The starting design is an antibody Fv directed at a PqqD family protein from Brevibacillus.

Target: MRIFTKKQHRNLLTMRPILAKRITLEKTEEGISTVIIPRDSWLERLSVRYLRQPAVFRIKLDTLGSYVITRCTGAHTVAEIADEIRHEFGEQAEPVLPRLSQFLQMIDSNQWVTWREHE

Starting design: VH: EVQLVESGGGLVQPGGSLRLSCAASGFTFSLYYMHWVRQAPGKGLEWVARIYPSSGSTRYADSVKGRFTISADTSKNTAYLQMNSLRAEDTAVYYCAREASYLFIPGGGFDYWGQGTLVTVSS VL: DIQMTQSPSSLSASVGDRVTITCRASQDISDDLIKRLAWYQQKPGKAPKLLIYWASRLQSGVPSRFSGSGSGTDFTLTISSLQPEDFATYYCQQSVSYPLTFGQGTKVEIK

Predicted complex (target, then binder):
């Protein structure tokens, strides 16, 4: 599950993650966010309406994931997010960049974020 | 190395009180959900309570609500279970456990457990 | 509350046997990213040991003869070739909603 090659890794550090518009965050306790993902395909809408399925998926993040996802606004590069994690959590968050990159790869592959390279 | 060490178990009469401790080491205590799980002699596992130490947020099983209080001291890396109004059915080995978080997502099962401390509630 | 029902409650098996234990949740316990279902092994007088997390992920240090599968309400732990050290009680556990709940356990005994 490694998306950061030597070259891609450096390029990604300058990129700015942006939470997709269809995704919302709910703060469920101090420092903890839950990601709300709508079940809004044609088939999912039928299952919500007629099979009484929940309208959304809910995915709770831990403190570090919550810190990252709330900064997926387009205002912060990956490098800046990594530095903020080191500052806020210190040695407790290490190794920051490998952990951050794995998380970002996962949420990108699930289409929770889009990207902007520069400003 | 991750370690969890429970203490404070013993014999107590019905209606009595006891405080269990779970000393944690080898990981960032404030970033993990900490749990108490009990096992009555010859029986299965029963979840009791959990705390998120950084926020102090707690949850309890219905069987212990109002009688047990889970707490944490992040400066000591220790979780506690204060047990009041003890009943015979509270007799069990009490484990503390850490909830794993993978890729910033909790709910990865309990990856580290203490060895347990026995609580016996008997007249 | 989500009830977790294991079957069988006990079984007898020989070294080398393939063992399958099932766990059924009273409601769907999957989400978009993960299935919050864990399997534990417990030997007498010892704390439980995590084997499988997120239904199918093998915990570090656990032998590859253990595997987990399933989705929705039905989950399976498989031991492909039972070893002497695998005689123990096995528990499933959901972590989707509070209260967190365990199955009643499956005791695997030597035949």
């Amino acid at each position: 599950m490694r998306i950061f090659t030597k070259k891609q890794h450096r390029n990604l550090l300058t990129m700015r993650p942006i939470l997709a518009k269809r995704i919302t965050l709910e703060k469920t306790e101090e420092g903890i966010s839950t990601v709300i993902i709508p079940r809004d395909s044609w088939l999912e809408r039928l299952s919500v309406r007629y099979l009484r399925q929940p309208a959304v998926f809910r995915i709770k993040l831990d403190t570090l994931g919550s810190y990252v996802i709330t900064r997926c606004t387009g205002a912060h590069t990956v490098a800046e997010i990594a530095d903020e994690i080191r500052h806020e959590f210190g040695e407790q968050a290490e190794p920051v960049l490998p952990r951050l990159s794995q998380f970002l790869q996962m949420i990108d592959s699930n289409q929770w974020v889009t990207w902007r390279e520069h400003e | 190395e991750v370690q969890l060490v429970e203490s404070g178990g013993g014999l107590v009469q019905p209606g009595g009180s006891l405080r269990l401790s779970c000393a944690a080491s080898g990981f960032t205590f404030s970033l993990y959900y900490m749990h108490w799980v009990r096992q009555a002699p010859g029986k299965g596992l029963e979840w009791v309570a959990r705390i998120y130490p950084s926020s102090g947020s707690t949850r309890y099983a219905d069987s212990v609500k109002g009688r047990f209080t889970i707490s944490a001291d992040t400066s000591k890396n220790t979780a506690y279970l204060q047990m009041n109004s003890l009943r015979a059915e509270d007799t069990a080995v009490y484990y503390c456990a850490r909830e794993a978080s993978y890729l910033f997502i909790p709910g990865g099962g309990f990856d580290y457990w203490g060895q347990g401390t026995l609580v016996t509630v008997s007249s | 509350d989500i009830q977790m029902t294991q079957s069988p409650s006990s079984l007898s098996a020989s070294v080398g046997d393939r063992v399958t234990i099932t766990c059924r949740a009273s409601q769907d316990i999957s989400d978009d990213l993960i299935k919050r279902l864990a399997w534990y092994q417990q030997k007498p007088g010892k704390a439980p040991k995590l084997l499988i997390y997120w239904a199918s992920r093998l915990q570090s240090g656990v032998p590859s003869r253990f595997s987990g599968s399933g989705s929705g309400t039905d989950f399976t732990l498989t031991i492909s070739s039972l070893q002497p050290e695998d005689f123990a009680t096995y528990y499933c556990q959901q972590s989707v909603s509070y209260p967190l709940t365990f199955g009643q356990g499956t005791k695997v005994e030597i035949k």

The heavy CDR3 loop sits at the centre of the interface, with heavy Phe104 against two target helices and heavy Pro106 along target Lys60, Leu61 and Asp62. On one side, heavy CDR1 and CDR2 make polar contacts with target Glu29. On the other, light CDR1 meets target Phe57, Ile59, Asn110 and Trp112.

All structures and effects on binding here come from computation rather than measurement. Numbering is sequential along each chain, and each design is compared with the template, the best design so far.

## Design 1

Problem: What does light Asp32→Arg + Arg36→Met + Tyr98→Trp, spanning CDR1 and CDR3, do?

Solution: Computed binding goes down sharply. Light Arg32 keeps the contact with target Phe57 and adds a salt bridge to target Glu44, while the other two positions lose faint contacts near target Lys60. These modest changes do not explain the drop.

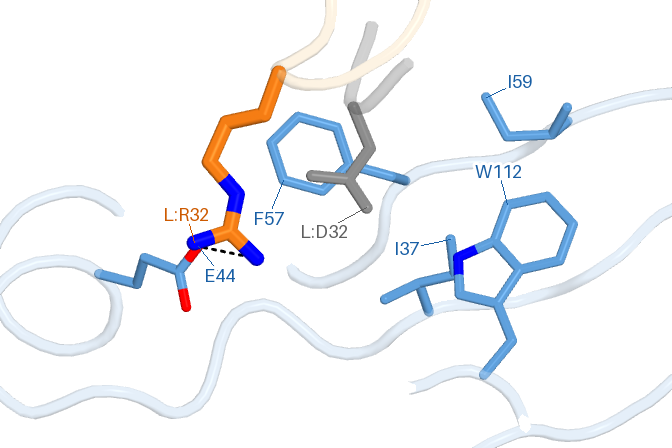
Light Asp32→Arg near target Glu44 and Phe57, with the old side chain gray, the new one orange and target residues blue. The close-ups each come from a single predicted structure, whose polar contacts are dashed; the description keeps to bonds found in a majority of the models.

## Design 2

Problem: How does heavy Tyr33→Asn, in CDR1, fare?

Solution: Predicted binding is weaker. The tyrosine hydrogen-bonds to target Glu29 and Lys60 and rests against that lysine. Asparagine, probably too short, makes no lasting contact, and new polar contacts elsewhere do not compensate.

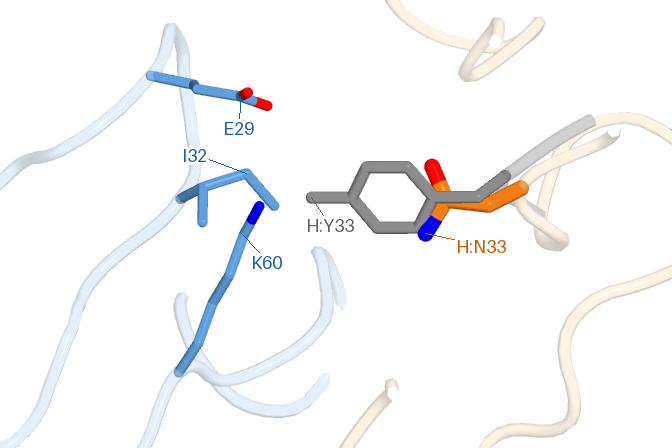
Heavy Tyr33→Asn with target Glu29, Ile32 and Lys60.

## Design 3

Problem: What follows from heavy Pro106→Asp + light Asp32→Phe?

Solution: The modelled interaction gets much weaker, and the antibody cannot be placed reliably. The proline lies against target Asp62, so a carboxylate there could be repelled, though this design cannot separate the two substitutions.

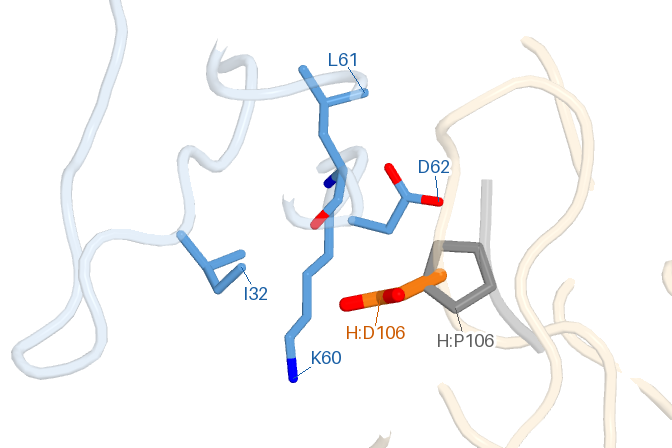
Heavy Pro106→Asp with target Lys60, Leu61 and Asp62.

## Design 4

Problem: What is the effect of heavy Phe104→Leu, in CDR3?

Solution: The design is predicted to bind far worse, with no dependable pose. The phenylalanine fits among target Asp62, Leu64, Gly65, Arg99 and Phe103, and its backbone hydrogen-bonds to that of target Asp62. Leucine is also hydrophobic, so the ring's size and shape probably matter.

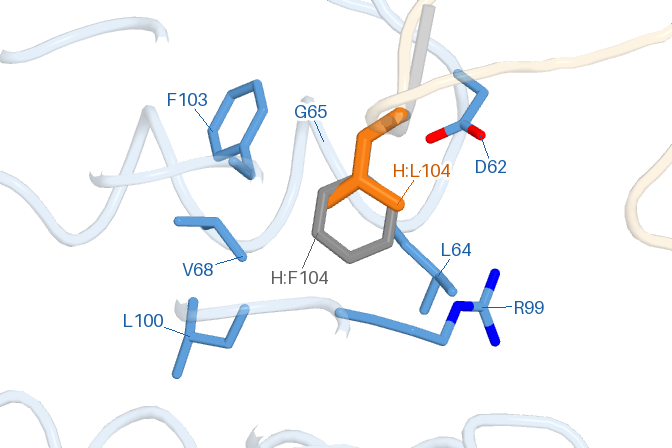
Heavy Phe104→Leu with target Leu64, Gly65, Arg99 and Phe103.

## Design 5

Problem: And heavy Phe104→Lys?

Solution: Computed binding falls steeply, and the pose is again uncertain. Lysine lacks the ring and would probably bring a positive charge into a largely nonpolar site beside target Arg99.

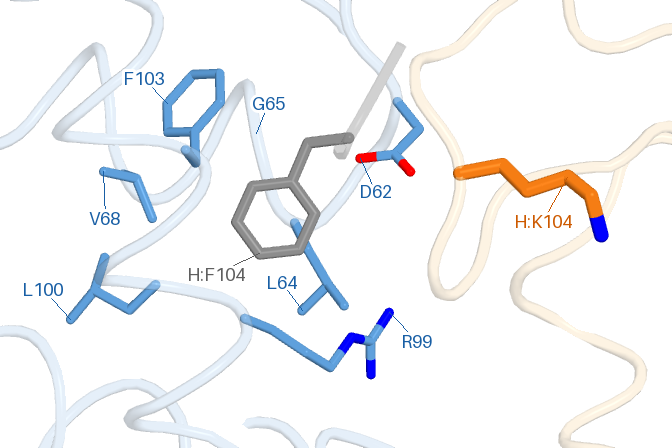
Heavy Phe104→Lys laid onto the template's pose, with target Asp62, Arg99 and Phe103.

## Design 6

Problem: How does heavy Tyr33→Lys + Ser57→Lys + Leu103→Pro, one substitution per CDR, turn out?

Solution: It is predicted to destabilize the complex greatly, leaving no trustworthy pose. In the template, heavy Tyr33 and Ser57 hydrogen-bond to target Glu29, and heavy Leu103 touches target Gln102 and Met106. Target Lys60 might repel the lysines, or proline might distort CDR3, but neither cause is isolated.

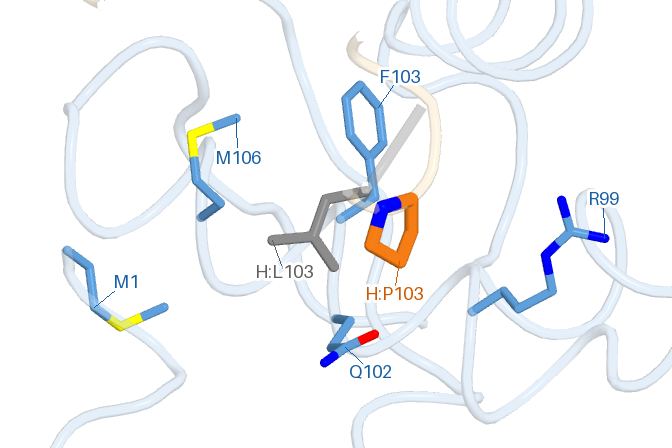
Heavy Leu103→Pro with target Gln102, Phe103 and Met106.

## Design 7

Problem: What does light Asp32→Phe do alone?

Solution: Predicted binding is stronger. Aspartate contacts only target Phe57, whereas phenylalanine also reaches target Ile37 and Ile59. These strand residues form a hydrophobic patch that plausibly prefers a nonpolar ring to a charge. This design becomes the template, and it points to heavy Pro106→Asp as the likely liability in Design 3.

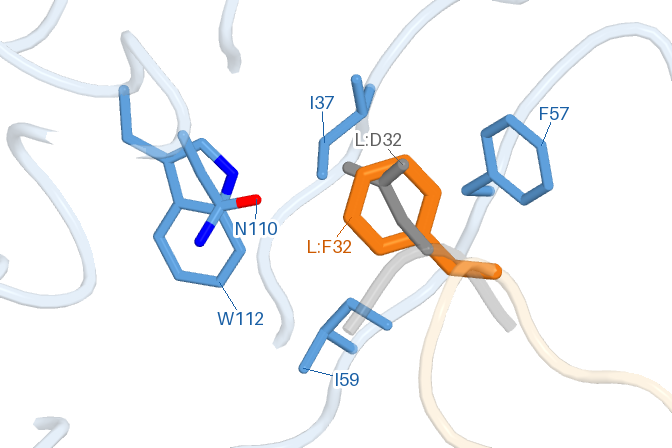
Light Asp32→Phe with target Ile37, Phe57 and Ile59.

## Design 8

Problem: What happens with heavy Ile105→Thr, in CDR3?

Solution: The modelled interaction becomes far weaker, and no reliable arrangement emerges. Isoleucine leans on target Met106, a nonpolar partner that the smaller, more polar threonine may suit poorly.

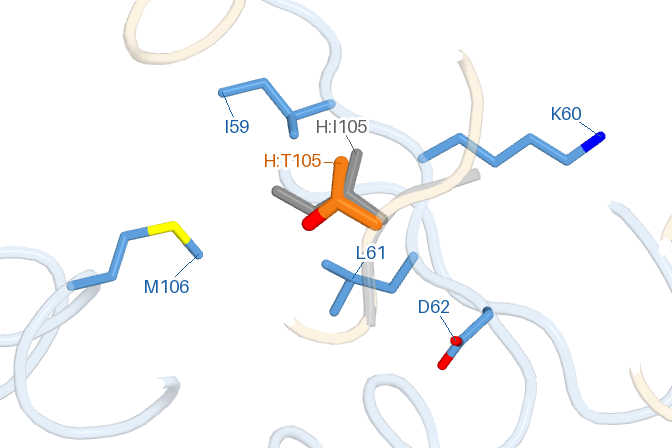
Heavy Ile105→Thr with target Ile59 and Met106.

## Design 9

Problem: How does light Asp28→Ser + Asp31→Pro, both in CDR1, compare?

Solution: Computed binding goes down. Light residue 28 only grazes target Gln53 either way. Light Pro31 settles against target Phe57, where the aspartate merely brushes the strand. The contacts offer no clear reason for the loss.

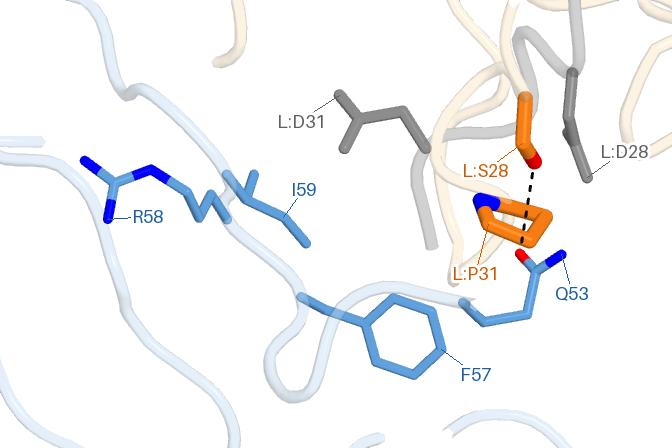
Light Asp28→Ser + Asp31→Pro with target Gln53, Phe57 and Arg58.

## Design 10

Problem: What comes of light Arg36→Pro, also in CDR1?

Solution: Predicted binding is much weaker. Arginine only skims target Ile59 and Lys60, and proline makes no lasting contact. Yet the pose shifts, and heavy Tyr33 loses its hydrogen bond to target Lys60. Proline restricts the backbone and may reshape the loop, so even a position with little contact can matter.

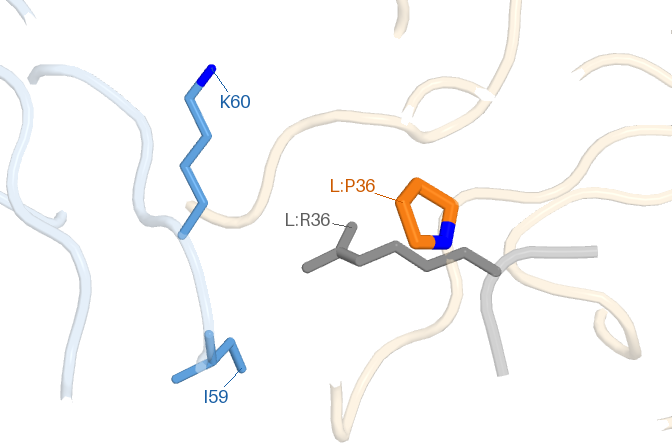
Light Arg36→Pro with target Ile59 and Lys60.

## Design 11

Problem: What about light Leu33→Phe + Ser95→Thr, in CDR1 and CDR3?

Solution: The pair is predicted to stabilize the complex, and both join the template. Light Leu33 has only a glancing contact with target Asn110 in Design 7, while the larger phenylalanine lies against target Met106 and Asn110 on a helix. Light residue 95 makes no steady contact in either form, so the ring is a plausible but unproven cause.

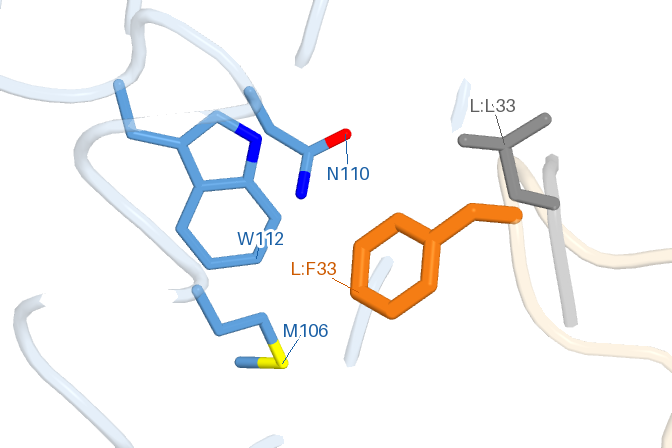
Light Leu33→Phe with target Met106, Asn110 and Trp112.

## Design 12

Problem: How does heavy Leu31→Ser + Leu103→Gly + Pro106→Leu, in CDR1 and CDR3, fare?

Solution: Computed binding goes up, and all three are carried forward. Heavy Leu106 keeps proline's contacts, reaches target Ile32 and forms a backbone hydrogen bond with target Lys60. Heavy Ser31 largely gives up contact with target Thr63 and Gln92, and heavy Gly103 loses target Gln102 and Met106. This design alone cannot assign the credit.

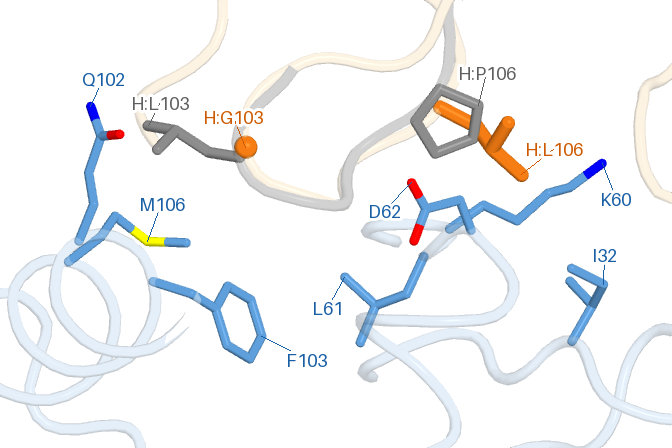
Heavy Leu103→Gly + Pro106→Leu with target Ile32, Lys60, Gln102 and Met106.

## Design 13

Problem: What results from heavy Ser55→Arg + light Phe32→Tyr?

Solution: The design is predicted to bind worse. In CDR2, heavy Arg55 trades serine's hydrogen bond to target Glu29 for contact with target Glu30, and heavy Tyr33 and Tyr52 also let go of Glu29. Light Tyr32 gains a hydrogen bond to the backbone of target Asn110 but loses the ring's contact with target Trp112. Either substitution could be responsible.

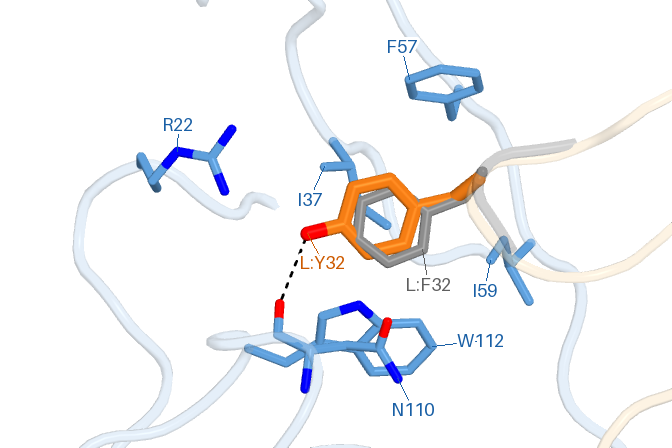
Light Phe32→Tyr with target Ile37, Phe57, Asn110 and Trp112.

## Design 14

Problem: What does the reversal heavy Leu106→Pro do?

Solution: Predicted binding is far weaker. Proline still touches target Lys60, Leu61 and Asp62, but it misses target Ile32, and the backbone hydrogen bond to target Lys60 disappears. Heavy Ile105 also loses target Ile59. This isolates the leucine's value, which probably comes from its reach and its backbone NH, a group proline lacks.

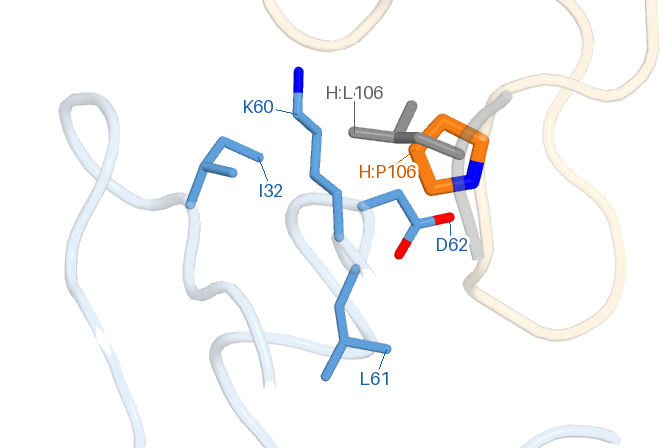
Heavy Leu106→Pro with target Ile32, Lys60, Leu61 and Asp62.

## Design 15

Problem: How does heavy Tyr33→Asn behave in the present template?

Solution: The modelled interaction gets weaker, as in Design 2. Asparagine keeps none of tyrosine's hydrogen bonds or packing with target Glu29 and Lys60, again suggesting that the site needs a long side chain with a polar tip.

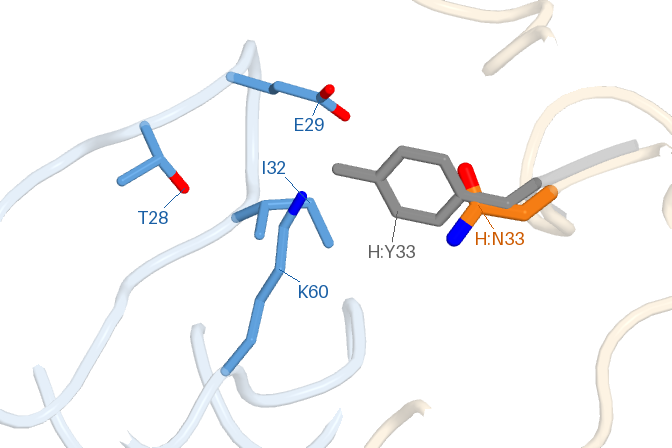
Heavy Tyr33→Asn with target Thr28, Glu29 and Lys60.

## What the target wants

Design 12 is the best overall and is predicted to bind far better than the start. It carries heavy Leu31→Ser + Leu103→Gly + Pro106→Leu and light Asp32→Phe + Leu33→Phe + Ser95→Thr.

Final design: VH: EVQLVESGGGLVQPGGSLRLSCAASGFTFSSYYMHWVRQAPGKGLEWVARIYPSSGSTRYADSVKGRFTISADTSKNTAYLQMNSLRAEDTAVYYCAREASYGFILGGGFDYWGQGTLVTVSS VL: DIQMTQSPSSLSASVGDRVTITCRASQDISDFFIKRLAWYQQKPGKAPKLLIYWASRLQSGVPSRFSGSGSGTDFTLTISSLQPEDFATYYCQQTVSYPLTFGQGTKVEIK

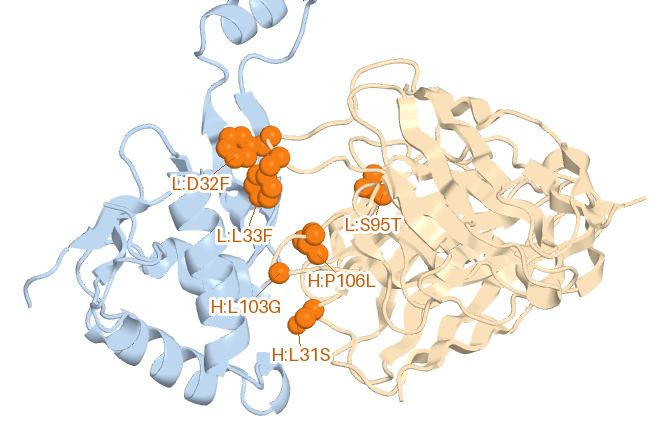
The final complex, with the target pale blue, the binder pale orange and side chains that differ from the start as orange spheres.

The predictions favor a hydrophobic heavy CDR3, with an aromatic ring at 104, isoleucine at 105 and leucine at 106, whose backbone pairs with target Lys60. In light CDR1, they favor phenylalanine at 32 for the patch around target Ile37 and Phe57 and, less certainly, another at 33 against target Met106 and Asn110. At the polar edge, they favor heavy Tyr33 bridging target Glu29 and Lys60, with heavy Ser55 and Ser57 also hydrogen-bonding to that glutamate.

They argue against replacing the rings at heavy 33 and 104, making heavy 105 polar, and placing proline at heavy 106 or light 36. A negative charge at heavy 106 is probably also best avoided.